The binder covers an exposed strand of a bacterial DUF460 domain-containing protein and the helices that flank it, a surface that mixes hydrophobic patches with charged side chains.

Target sequence: MAEVKIGYIDILGDPRAGYIGGVLVTDRVGVPIEFRHTELVNPGRVQKVLYGKSLERFLKCESLAKCLLTDLDNKPDLLVVPDAEYYQLTRTFNFPFVQLSKAAKEPLQKHGEAVDVSESEALLQIASIREPLRIKVDRKNAPAMAGLKTLLADLGRTMDLLEPAARVQAALKEILTDLVRESK

Starting minibinder, 67 residues: MSPRALLVRAIKEAHRQLASRAREERPADSNYPAIYKINFEYDDDDDDDDDGVRFTVSLVFVPLDPL

Computed backbone of the complex, before any changes:
Amino acid sequence: MAEVKIGYIDILGDPRAGYIGGVLVTDRVGVPIEFRHTELVNPGRVQKVLYGKSLERFLKCESLAKCLLTDLDNKPDLLVVPDAEYYQLTRTFNFPFVQLSKAAKEPLQKHGEAVDVSESEALLQIASIREPLRIKVDRKNAPAMAGLKTLLADLGRTMDLLEPAARVQAALKEILTDLVRESK
Amino acid sequence: MSPRALLVRAIKEAHRQLASRAREERPADSNYPAIYKINFEYDDDDDDDDDGVRFTVSLVFVPLDPL
């Protein structure tokens, strides 16, 4: 079996403080292989005026996320994203983008059991969690759903599928806190 | 060491090694944010008192795309 790699991306911040982003690539058990992070990025005054409410989406999807993902030394087989705004990047990168979360639903019967909500959304039971895992993909990645269910069920036997995204977020929050402290 | 603590340690090491270079090597006359790249290398030896991990860190400048 080829070694699977999983990516996890997040970007934190706001227009006043600026933005910081990171991407973590792990092996099949969540051990880090590669991490990239940006410095603090502050949009210019003109950009703030031109984009208004769209500024955050532009910075996430048209700028920082693309920069983080371009030329990764360890290309992932899937990328876990925190929300659907990242799906624009499926035009640029050839691995599936996936949102994972706990569903507020009754558990399914056994590990690996799945129920389709739509062609781009499924519930998948992982033995180590009571609530089923919700898997969401962009419509463009819907053909990948069957493979994703199988892969995620297998990975879920040996790792907490939600922990690495939380790890990235926690790390970025810590960096951001340090940067704010230094600016005072 | 917890997985979070390992990641934070790696980030702080990258900043310590590279932050002054990020300022000095920044491309002139452009808005090129620095990207800190960290690769993790693991040792298979039986060294129980340390995680057997090393960081290779590097720096990349990438232009922000205009609209």

All structures and outcomes here are computed predictions, not measurements. The binder's first strand pairs with target residues I33 to E39, while its helix lies against target F35, R167, A171 and I175.

## Variant 1: A34I, N39L

In the binder's first strand, A34 makes backbone hydrogen bonds with target E39, and N39 hydrogen-bonds to target D73. The substitutions are predicted to be tolerated, and the starting design remains the running best. I34 keeps the backbone bonds and adds packing, while L39 trades its hydrogen bond for contact with target E34 and D73. Gains and losses may cancel.

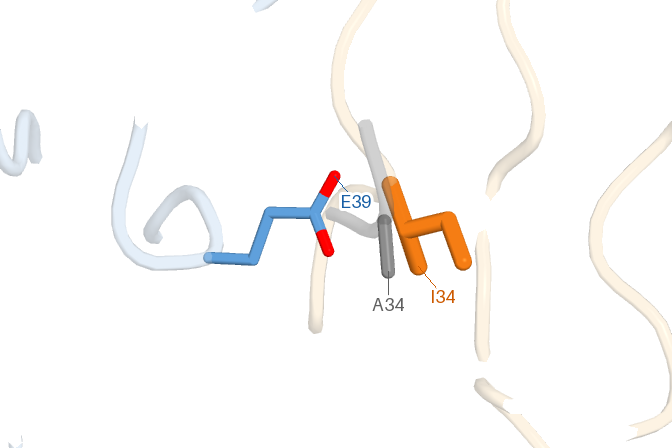
A34I beside target E39, with the old side chain gray, the new one orange and the target blue. Dashes in these pictures mark polar contacts in a single prediction; some don't hold up in repeat predictions, and the text doesn't count them.

## Variant 2: A22R, R26Y, P33T

Binder helix residue A22 has no steady contact, while loop residue R26 forms a salt bridge with target E39 and strand residue P33 rests against that glutamate. The modelled interaction gets stronger, making this the running best. R22 takes over the salt bridge, Y26 and T33 only graze the target, and binder H15 now engages target H37. Reaching the glutamate from the helix may seat the binder better, though no substitution is tested alone.

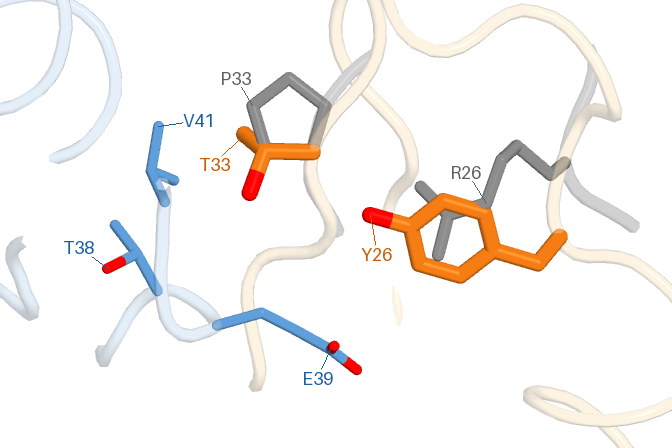
P33T and R26Y near target T38, E39 and V41.

## Variant 3: R4Q, Y36F, N39D

Binder R4, early in the helix, lies against target R167 and A170. On the strand, Y36 touches target H37 and hydrogen-bonds to target E39, while N39 bonds to target D73. This combination is predicted to be severely damaging. Q4 keeps only target R167, F36 lacks the hydrogen-bonding hydroxyl, and D39 puts a negative charge beside target E34 and D73. Repulsion probably compounds the lost contacts.

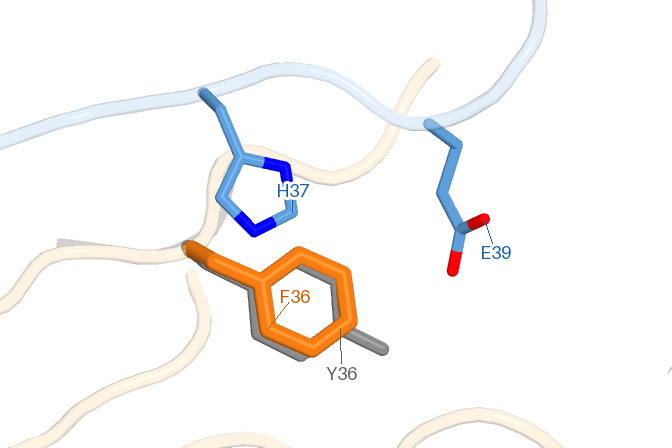
Y36F with target H37 and E39.

## Variant 4: L7G, Y26I, L67D

Binder helix residue L7 nestles among target F35, R167 and A171. Y26 brushes target E39, and the terminal L67 meets target Q47, Y51 and F58. The modelled interaction becomes much weaker. G7 only skims target P32, and I26 and D67 find no lasting partner. Hydrophobic packing is lost at both ends of the chain, and glycine may also loosen the helix.

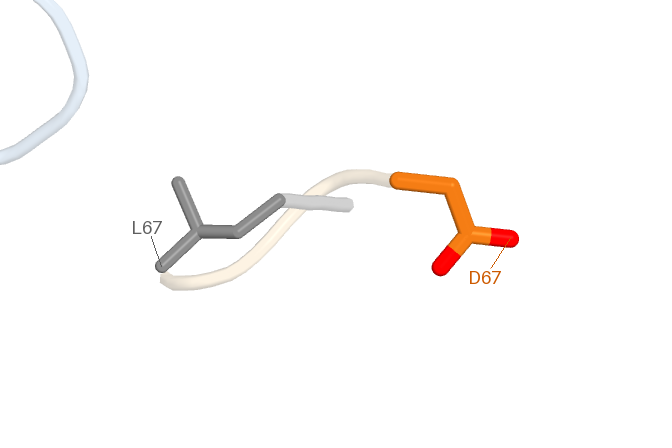
L67D, with the old binder laid onto the new pose and no target residue near enough to draw.

## Variant 5: R4E, Y36L

Binder R4 contacts target R167 and A170, and Y36 spans target H37 and E39. Replacing both is predicted to weaken binding. E4 sits near the like-charged target E163, and L36 keeps the strand pairing but loses target E39. Either the repulsion or the shorter reach could be responsible.

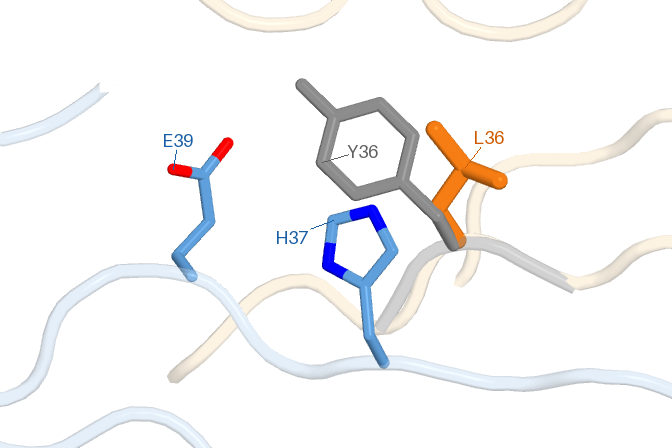
Y36L beside target H37 and E39.

## Variant 6: L7V, I11V, Y36R

Binder L7 and I11, a helical turn apart, share target F35 and extend to the target helix, while Y36 covers target H37 and E39. Predicted binding weakens sharply. V7 touches target P32 and F35 but loses target R167 and A171, V11 keeps its partners, and R36 loses target E39. Binder H15 also leaves target H37. Smaller helix side chains probably fill the interface less well, and arginine finds no compensating salt bridge.

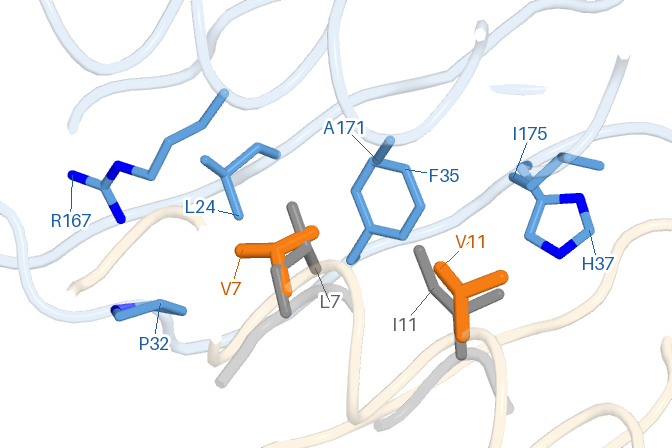
L7V and I11V among target F35, R167, A171 and I175.

## Variant 7: L7Y, F40Y, L67S

Binder L7 sits against target F35, R167 and A171, strand residue F40 against target P32 to E34, and L67 against target Q47, Y51 and F58. The set is predicted to be highly damaging. Y7 contacts target I175 instead, Y40 loses target E34, and S67 disengages. Tyrosine may be too bulky for position 7, though the other losses could matter as much.

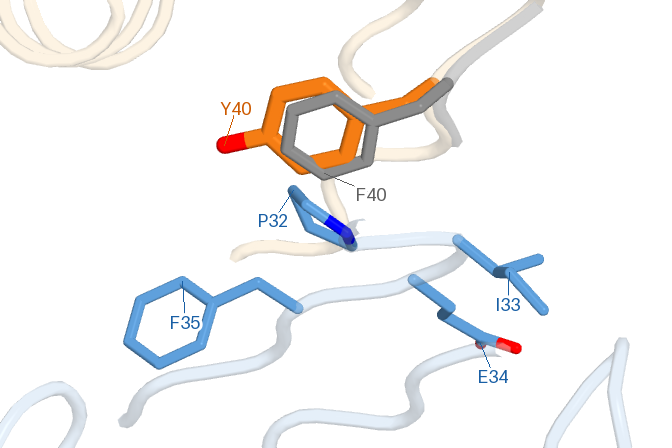
F40Y with target P32, I33, E34 and F35.

## Variant 8: H15N, R22L

On the binder helix, H15 hydrogen-bonds to target H37 and packs against it and target I175, while R22 pairs with target E39. The modelled interaction gets weaker. N15 keeps the hydrogen bond without the packing, and L22 cannot form a salt bridge. Both losses plausibly contribute.

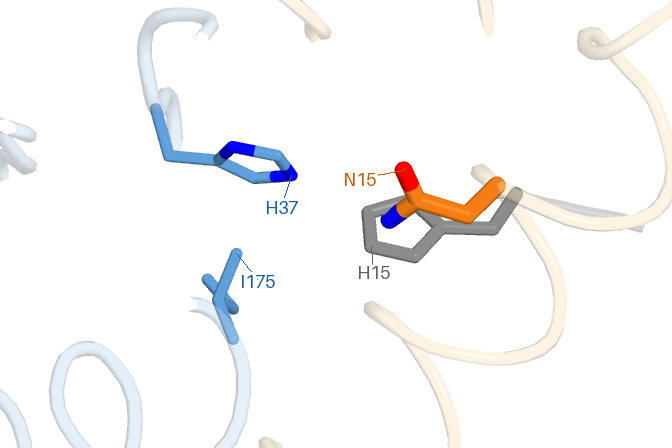
H15N near target H37 and I175.

## Variant 9: P3N, H15R, I35V

Binder P3, at the start of the helix, touches target R167. H15 meets target H37 and I175, and strand residue I35 meets target R36 and C67. Predicted binding is essentially unchanged, so variant 2 remains the running best. N3 adds a hydrogen bond to the backbone of target G30, R15 gives up target I175 but pairs with target E182, and V35 loses target C67. New polar contacts may offset the reduced packing.

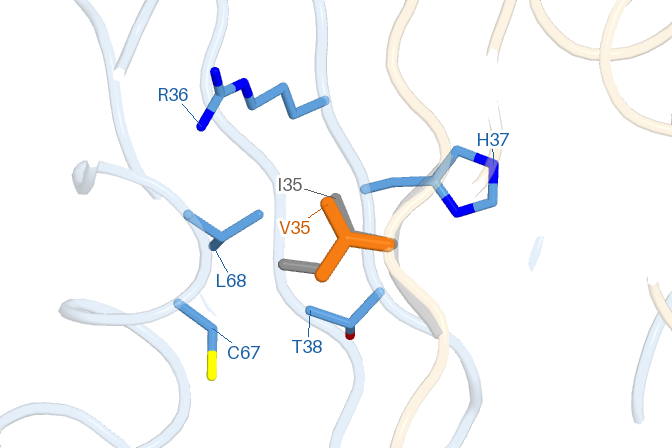
I35V among target R36, T38 and C67.

## Variant 10: L7V, I35F

Binder L7 links target F35 with target R167 and A171, and I35 rests on target R36 and C67. The pair is predicted to be damaging. F35 of the binder adds contact with target T38, but V7 again falls short of the target helix. That recurring loss is a likely cause, although crowding by the new ring is possible.

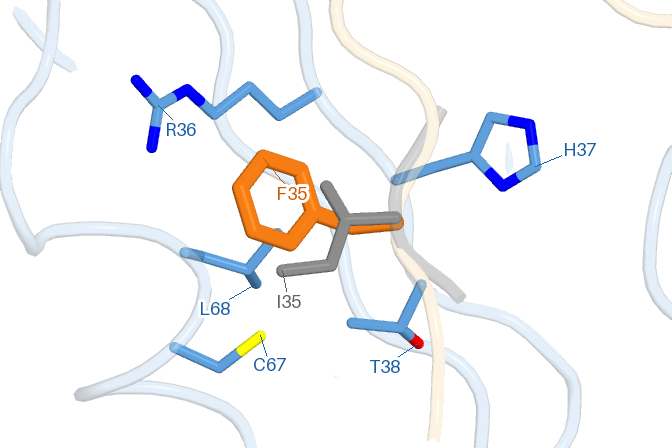
I35F near target R36, T38, C67 and L68.

## Variant 11: H15T, I38R, L67F

Binder H15 contacts target H37 and I175, strand residue I38 pairs its backbone with target F35, and L67 touches target Q47, Y51 and F58. These substitutions are predicted to weaken binding greatly. The binder cannot be placed reliably, so no contacts are available to explain the result.

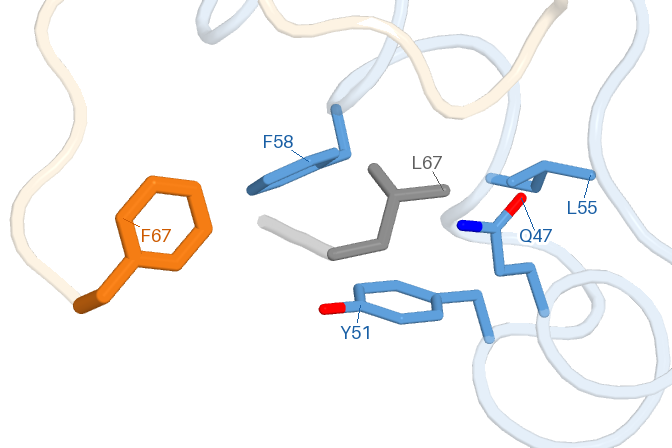
L67F, with the variant laid onto the earlier design's pose, near target Q47, Y51, L55 and F58.

## Variant 12: H15M, Y26R

Binder H15 lies between target H37 and I175, hydrogen-bonding to the former, and Y26 hardly reaches target E39. The change is predicted to be advantageous and becomes the running best. M15 gives up the hydrogen bond but extends its packing to target L179. The restored R26 joins R22 in pairing with target E39, and binder L7, V8 and I11 gain packing. A snugger helix and the added salt bridge may both help.

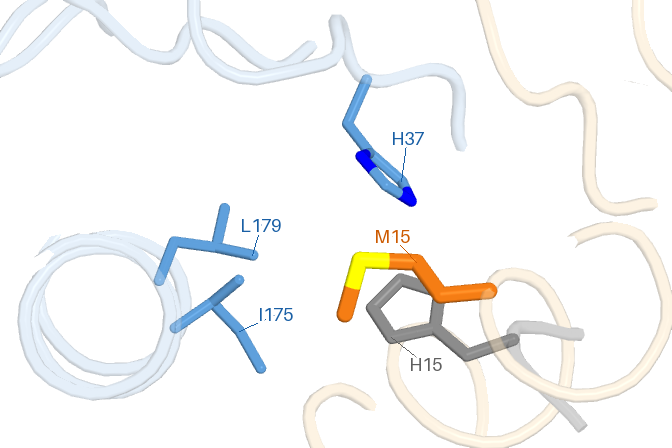
H15M with target H37, I175 and L179.

## Variant 13: K12R, P66G

Binder helix residue K12 forms salt bridges with target E174 and D178 and touches target I175, while tail residue P66 grazes target Q47 and F58. The modelled interaction holds steady, and the running best stands. R12 preserves the salt bridges, suggesting that either positive side chain serves, and the G66 backbone bonds to target Y51.

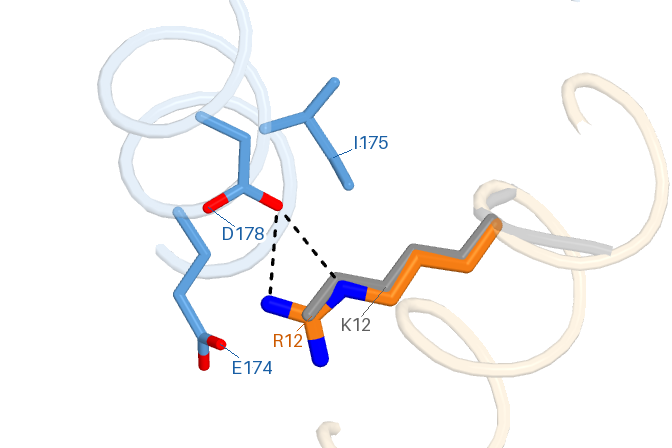
K12R beside target E174, I175 and D178.

## Variant 14: P3Q, I35L, Y42V

Binder P3 contacts target R167, and I35 contacts target R36 and T38. Further along the strand, Y42 touches target V31 and bonds to the backbone of target P32. This set is predicted to be tolerated, but is not carried forward. Q3 adds a hydrogen bond to target R167, L35 keeps the same partners, and V42 merely brushes target I33. The tyrosine may be dispensable, or its loss may be offset.

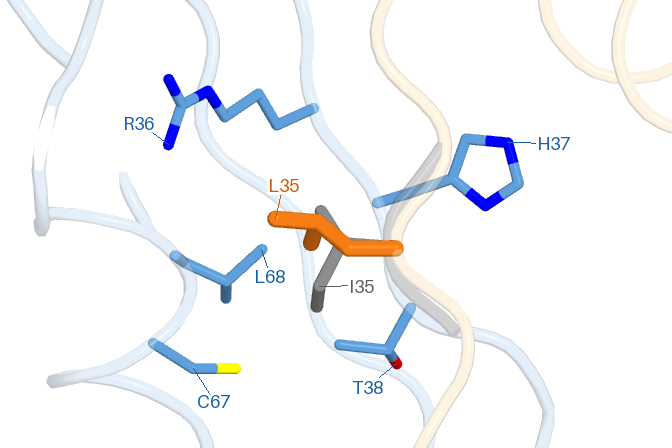
I35L among target R36, T38 and C67.

## Variant 15: I11V, Y36L

Binder I11 packs against target F35, H37 and I175, and Y36 stretches across target H37, T38 and E39. Together the substitutions are predicted to weaken binding. V11 loses target H37, and L36 retains only that residue. Both smaller side chains probably leave the target strand less well covered.

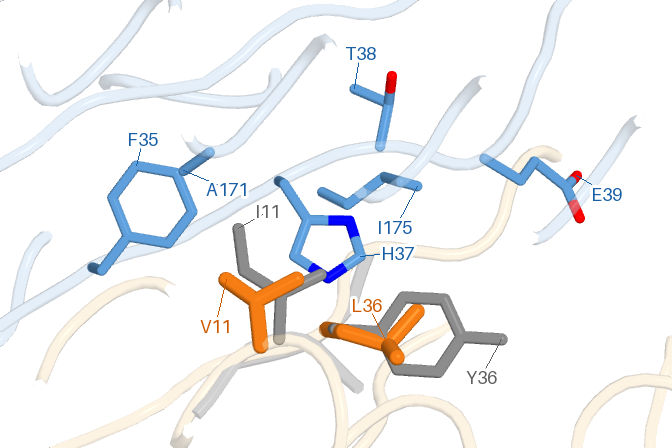
Y36L and I11V with target F35, H37, E39 and I175.

## The final design

The overall best is variant 12, which differs from the start by H15M, A22R and P33T and has a confidently modelled interface.

Final sequence: MSPRALLVRAIKEAMRQLASRRREERPADSNYTAIYKINFEYDDDDDDDDDGVRFTVSLVFVPLDPL

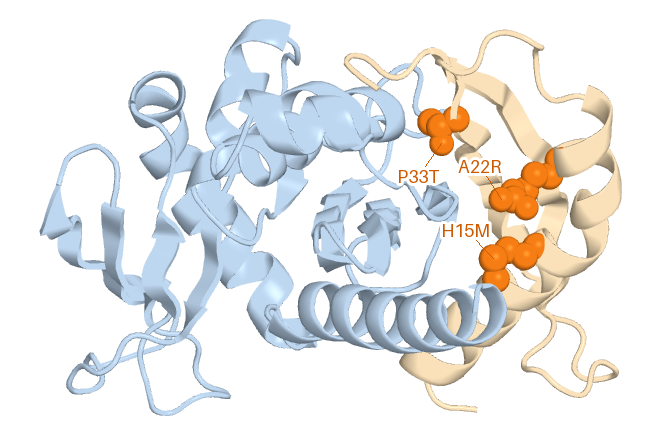
The final complex, with the target pale blue, the binder pale orange and side chains that differ from the start as orange spheres.

The predictions favor a binder strand that pairs with the target's through positions 34, 36, 38 and 40, with tyrosine at 36 spanning target H37 to E39. Beside it, they favor a hydrophobic helix face of L7, I11 and M15, covering target F35, H37, A171, I175 and L179. Positive side chains suit the acidic rim, with lysine or arginine at binder position 12 facing target E174 and D178, and arginines at 22 and 26 facing target E39. Binder position 3 accepts polar residues, and position 35 accepts other branched aliphatic ones.

Because the substitutions come in groups, individual roles remain inferences. With that caveat, the predictions argue against shrinking binder L7 or I11, putting a bulky ring at 7, replacing Y36, making L67 polar, or placing acidic residues at 4 and 39, where the target's own acidic side chains lie close by.